Antibody variants against a Nocardioides LuxR family regulator

The surface our antibody covers is mostly helical and rich in charge, with a pair of arginines, a cluster of glutamates, and a tyrosine in a nearby loop. It belongs to our target, a LuxR family transcriptional regulator from Nocardioides. Every structure here, and every verdict on whether binding rises, falls or holds, is computed rather than measured.

The target sequence is: MTLAISEPRAHLPVRRLDRLSRRELEVLELIAEGFSNAAIAAELYVAGKTVETVCSNIFRKLELHPSDHVNRRVLAVLVLLRETAS

Our starting Fv is: VH: EVQLVESGGGLVQPGRSLRLSCTASGFTPGINLISWVRQAPGKGLEWVAEIIIVQGKKHTEYAESVKGRFTISRDDSKSIVYLQMNSLRTEDTALYYCTRLTFPRARNPEEKDQAGMVWGKGTTVTVSS VL: DIQMTQSPSSVSASVGDRVTITCRASQSVGIDLNWYQQKPGKAPKLLIYAASNLQSGVPSRFSGSGSGTDFTLTISSLQPEDFASYFCQQVYRSPMTFGGGTKVEME

Numbering is sequential along each chain. H: and L: mark the binder's heavy and light chains, and target residues carry no prefix. At the outset, H:L33, H:F103 and L:M96 surround R22, while L:D32 pairs with R23. In CDR-H3, H:R105 forms a salt bridge with E26, and H:R107 with E33 and E43. Each trial mutates the best design so far, the template, and is compared with it.

Trial 1. H:R105->L + H:A106->Q is predicted to impair binding. Leucine cannot replace the arginine's salt bridge to E26, and glutamine adds bulk where alanine lies against E43 and Y45, hydrogen bonded to E43 backbone to backbone. Either mutation could be responsible, and the variant cannot be placed reliably enough to show its contacts.

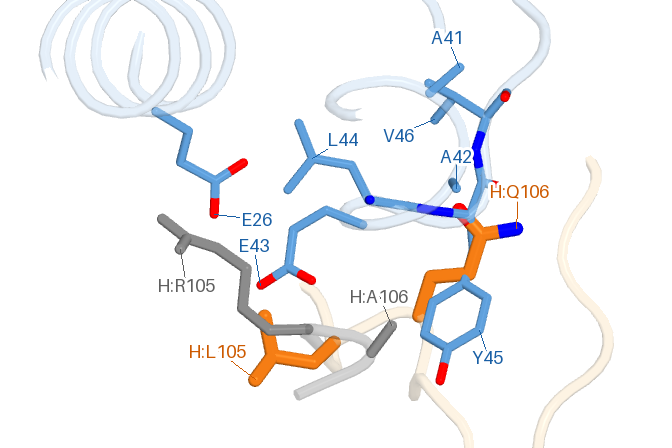
H:R105->L + H:A106->Q near E26, E43 and Y45, with old side chains in gray, new ones in orange and target residues in blue. The close-ups each come from a single predicted structure, whose polar contacts are dashed; the text counts only contacts that most of the models share.

Trial 2. With H:Q55->Y + H:A106->W, the prediction is impaired binding. H:Q55, in CDR-H2, only grazes T84, whereas H:A106 sits close against the E43 backbone. We have no dependable model of the new complex, so crowding by tryptophan is only a plausible guess.

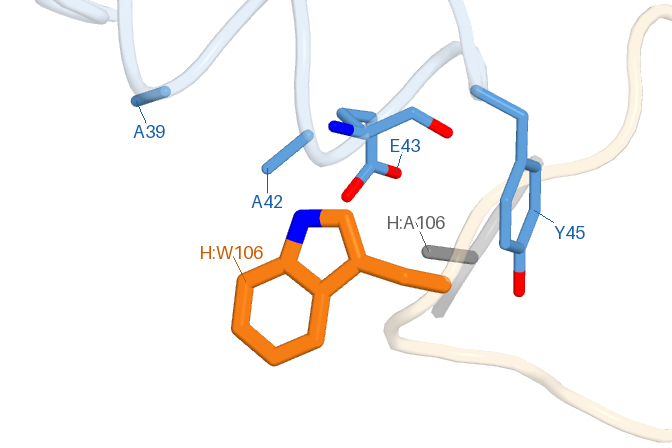
H:A106->W beside the target's A42, E43 and Y45.

Trial 3. H:V54->I + H:Q55->R is predicted to improve binding. These CDR-H2 positions hardly engage the target in the template. Now both rest against T84, and the arginine forms a salt bridge with E29, an ionic pairing that glutamine cannot offer. Elsewhere, H:I52 and H:L101 meet R22, and L:I31 trades V46 for R23. We cannot divide the credit here, and both mutations enter the template.

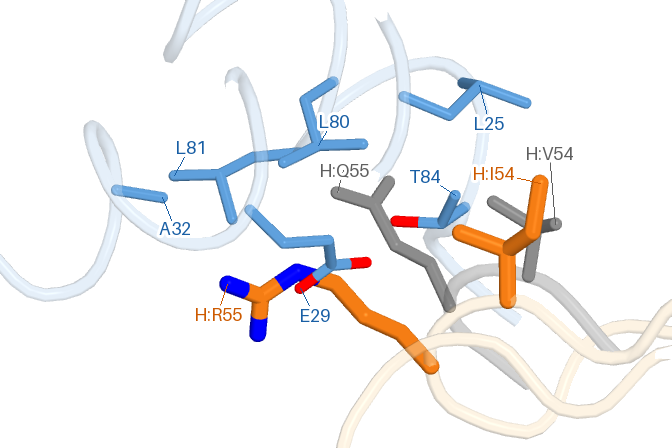
H:V54->I + H:Q55->R with E29, L80 and T84 of the target.

Trial 4. H:L33->I, in CDR-H1, improves predicted binding. Both isomers lie against R22, but the variant adds a hydrogen bond from the backbone of H:I31 to E26. Isoleucine branches closer to the main chain, which may settle the loop in a more suitable position. We carry it forward.

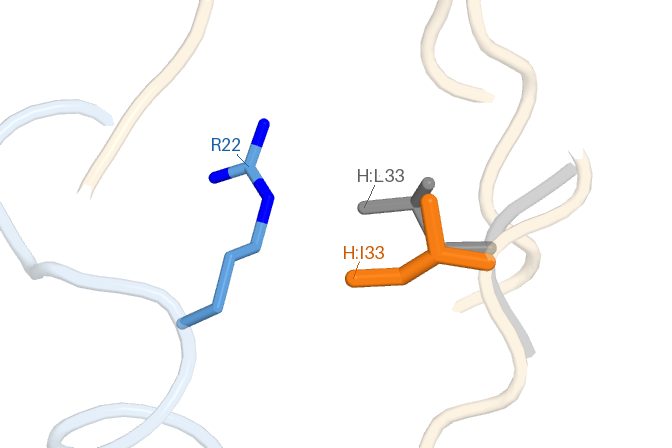
H:L33->I next to the target's R22.

Trial 5. H:E50->W + L:N53->W is predicted to impair binding severely. In the template, H:E50 in CDR-H2 forms a salt bridge with R22, and L:N53 in CDR-L2 hydrogen bonds to the backbone of Y45. Large aromatic rings probably suit these polar sites poorly, but no reliable pose emerges to tell us which matters more.

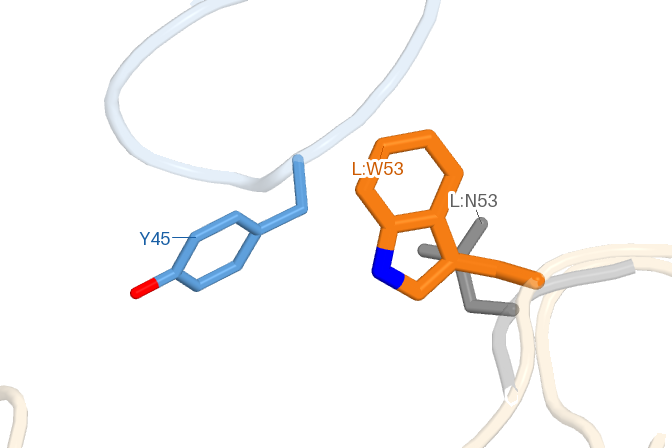
L:N53->W alongside the target's Y45.

Trial 6. For H:K57->A + H:R105->P, predicted binding is greatly impaired. By now H:R105 pairs with both E26 and E33, and proline removes that charge while restricting the backbone. H:K57, in CDR-H2, touches T84 and hydrogen bonds to the A85 backbone, though it sits near the like charge of R15. Any relief of that repulsion seems outweighed, although the variant's placement is uncertain.

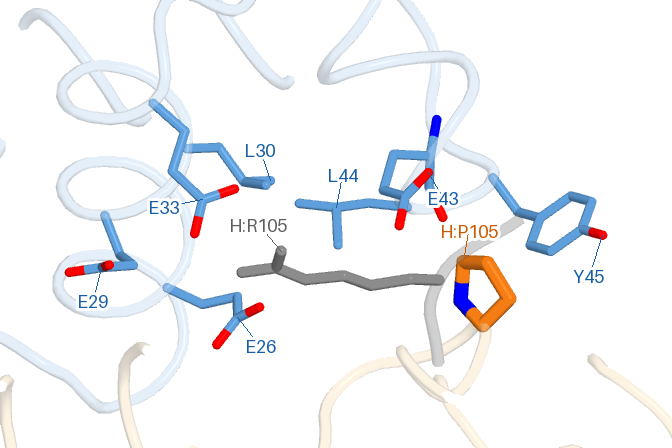
H:R105->P among the target's E26, L30, E33 and E43.

Trial 7. H:R55->L is predicted to impair binding sharply. Leucine keeps contact with L80 and T84 but gives up the salt bridge to E29, and H:I31 loses its contact with L25 and its hydrogen bond to E26. This single mutation lets us infer that nonpolar packing is not enough at this position.

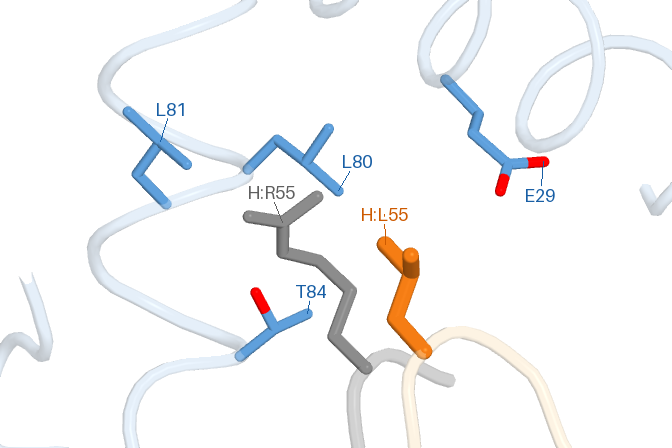
H:R55->L with the target's E29, L80, L81 and T84.

Trial 8. H:E50->S + H:F103->V strongly impairs binding in the prediction. Both positions serve R22: the glutamate supplies a countercharge, and the CDR-H3 phenylalanine spans R22, R23 and E26. Two shorter, neutral side chains would presumably leave that patch poorly covered, though we have no trustworthy structure of the variant to check.

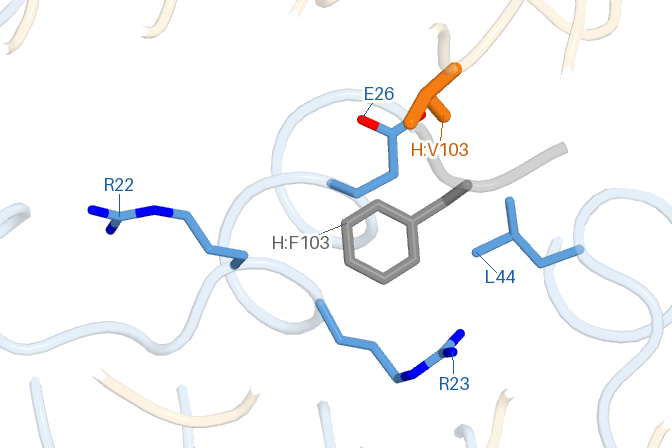
H:F103->V near R22, R23 and E26 on the target.

Trial 9. H:G30->D + H:R55->L is predicted to impair binding. The CDR-H1 glycine brushes E26, while its replacement finds no lasting partner. Leucine here touches E29 and L80 and hydrogen bonds to E29 through its backbone, but the salt bridge is gone, as are the contacts of H:I31 with L25 and E26. The penalty is milder than for leucine alone, which no direct contact of the aspartate explains.

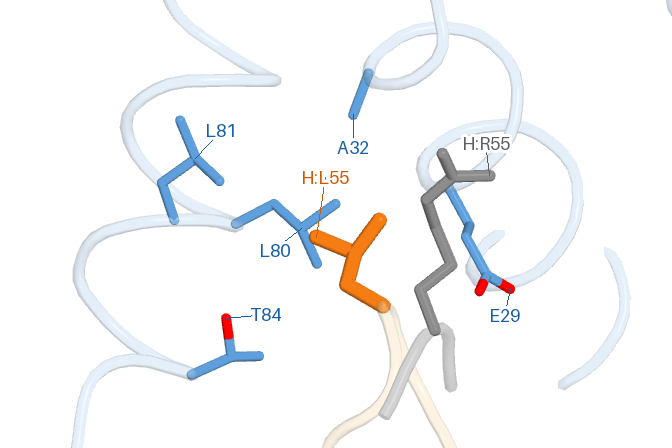
H:R55->L beside the target's E29, A32 and L80.

Trial 10. H:A106->V + L:Y92->F brings a large predicted impairment. Valine puts a branched side chain where alanine closely approaches E43. In CDR-L3, the tyrosine contacts S21 and the R22 backbone and hydrogen bonds to K61, and phenylalanine lacks its hydroxyl. Crowding, the missing hydroxyl or both may matter, but the new contacts cannot be modelled with confidence.

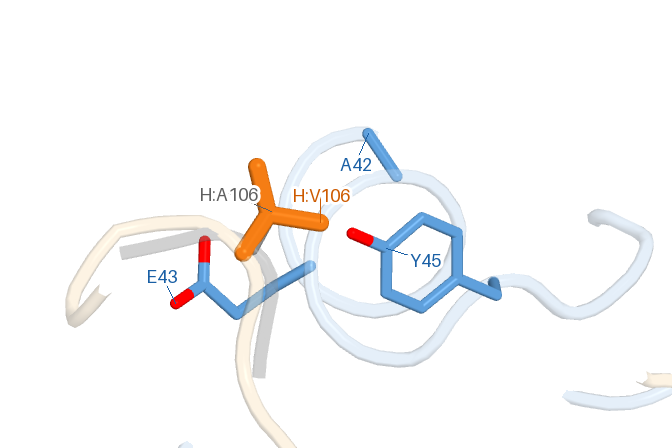
H:A106->V with the target's A42, E43 and Y45.

Trial 11. H:R55->T is predicted to impair binding greatly. Threonine retains T84 but reaches neither E29 nor L80, and H:K57 slips away from T84. A small polar residue thus does no better than leucine alone, suggesting that arginine's length and charge are what this site rewards.

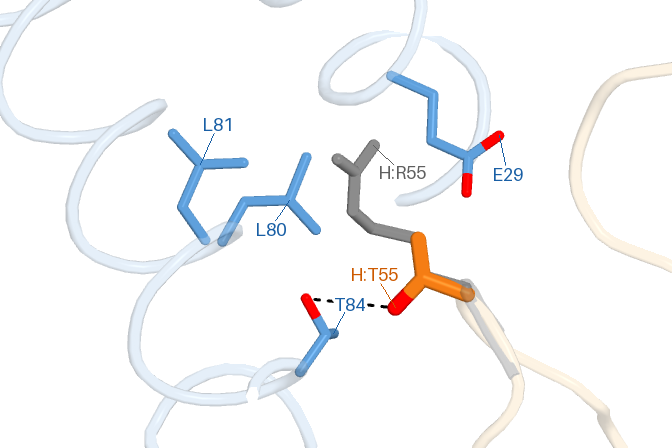
H:R55->T near the target's E29, L80 and T84.

Trial 12. H:H59->Y + H:P104->R is predicted to improve binding greatly. Both original residues only skim the target. The CDR-H2 tyrosine now lies against R15 and hydrogen bonds to it, while the CDR-H3 arginine forms salt bridges with E26 and E33 and touches L30 and E43. Notice that it takes those bridges over from H:R105, which now meets Y45 and bonds to E43 backbone to backbone. The gain could come from this rearrangement, from the R15 contact, or from both. Both mutations join the template.

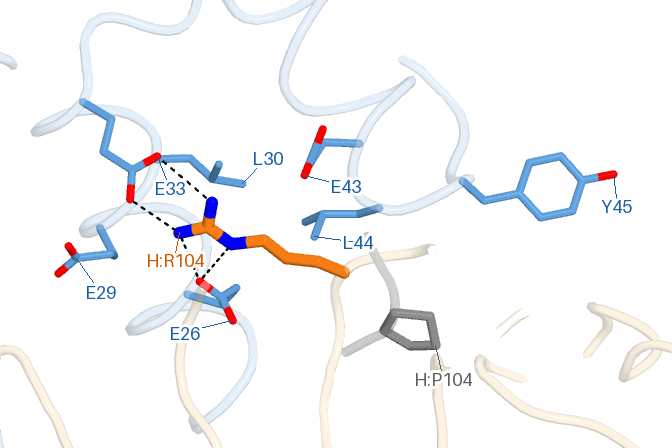
H:P104->R among the target's E26, L30, E33 and E43.

Trial 13. With H:G30->T + H:I52->Q, binding is predicted to be impaired. Threonine makes no steady contact where glycine grazed E26. In CDR-H2, glutamine only brushes R22 and L25, whereas isoleucine packs against R22. The H:I31 hydrogen bond to E26 and the H:R55 salt bridge to E29 also disappear. Both variants replacing H:G30 lose that hydrogen bond, but neither changes the glycine alone.

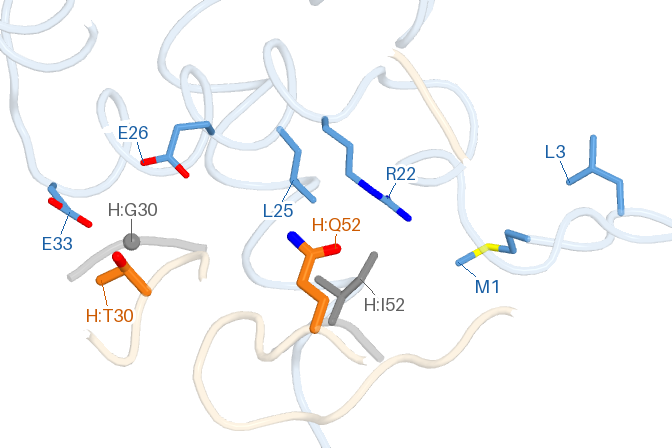
H:G30->T + H:I52->Q with R22, L25 and E26 of the target.

Trial 14. L:V91->E, in CDR-L3, is predicted to impair binding severely. Valine has only a glancing contact with R22, and you might expect an acid to suit this neighborhood. Yet glutamate merely grazes R22 and R23, pairing with neither, while L:M96 loses R22 and H:R107 loses its bridge to E43. An unpaired charge may be disturbing the surrounding loops.

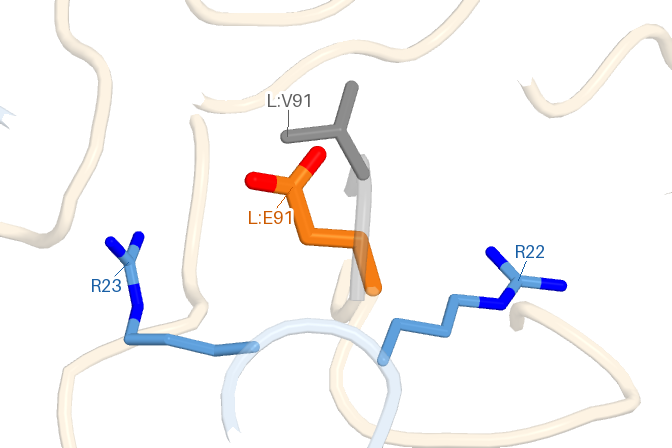
L:V91->E beside the target's R22 and R23.

Trial 15. H:E50->W + H:R105->I greatly impairs predicted binding. Tryptophan removes a countercharge to R22, and branched isoleucine replaces the arginine that lies against Y45 and bonds to the E43 backbone. No reliable complex is obtained. Every variant replacing H:E50 fares very poorly, although each carries a second mutation.

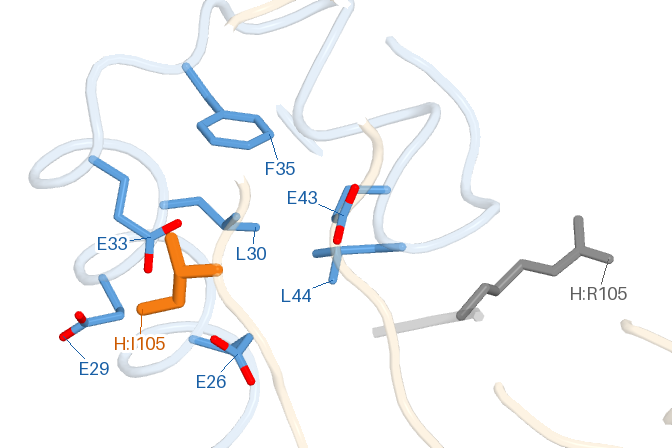
H:R105->I near the target's E26, E33, E43 and L44.

Our best design overall is the one from trial 12, predicted to bind far better than the start. It carries H:L33->I + H:V54->I + H:Q55->R + H:H59->Y + H:P104->R.

Its sequence is: VH: EVQLVESGGGLVQPGRSLRLSCTASGFTPGINIISWVRQAPGKGLEWVAEIIIIRGKKYTEYAESVKGRFTISRDDSKSIVYLQMNSLRTEDTALYYCTRLTFRRARNPEEKDQAGMVWGKGTTVTVSS VL: DIQMTQSPSSVSASVGDRVTITCRASQSVGIDLNWYQQKPGKAPKLLIYAASNLQSGVPSRFSGSGSGTDFTLTISSLQPEDFASYFCQQVYRSPMTFGGGTKVEME

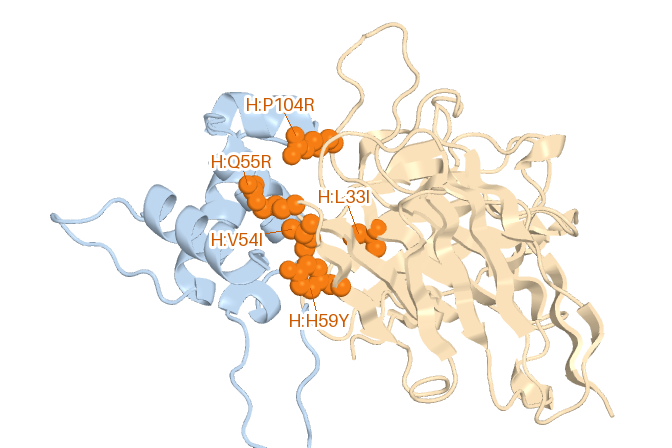
The whole final complex, with the target in pale blue, the binder in pale orange, and side chains that differ from the start as orange spheres.

So what does this target want from a binder? The predictions favor arginines facing its glutamates: H:R55 for E29, H:R104 for E26 and E33, and H:R107 for E43. Around R22 they favor nonpolar packing from H:I33, H:I52, H:F103 and L:M96, with acids placed to form salt bridges, H:E50 to R22 and L:D32 to R23. Hydrogen bonds complete the modelled interface, from the tyrosines H:Y59 and L:Y92 to R15 and K61, and from H:R105 and L:N53 to the backbones of E43 and Y45.

The clearest predicted preferences, each tested alone, are arginine over leucine or threonine at H:55, isoleucine over leucine at H:33, and valine over glutamate at L:91. More tentatively, the paired mutations argue against enlarging H:A106, removing the charge of H:E50, or making H:R105 nonpolar.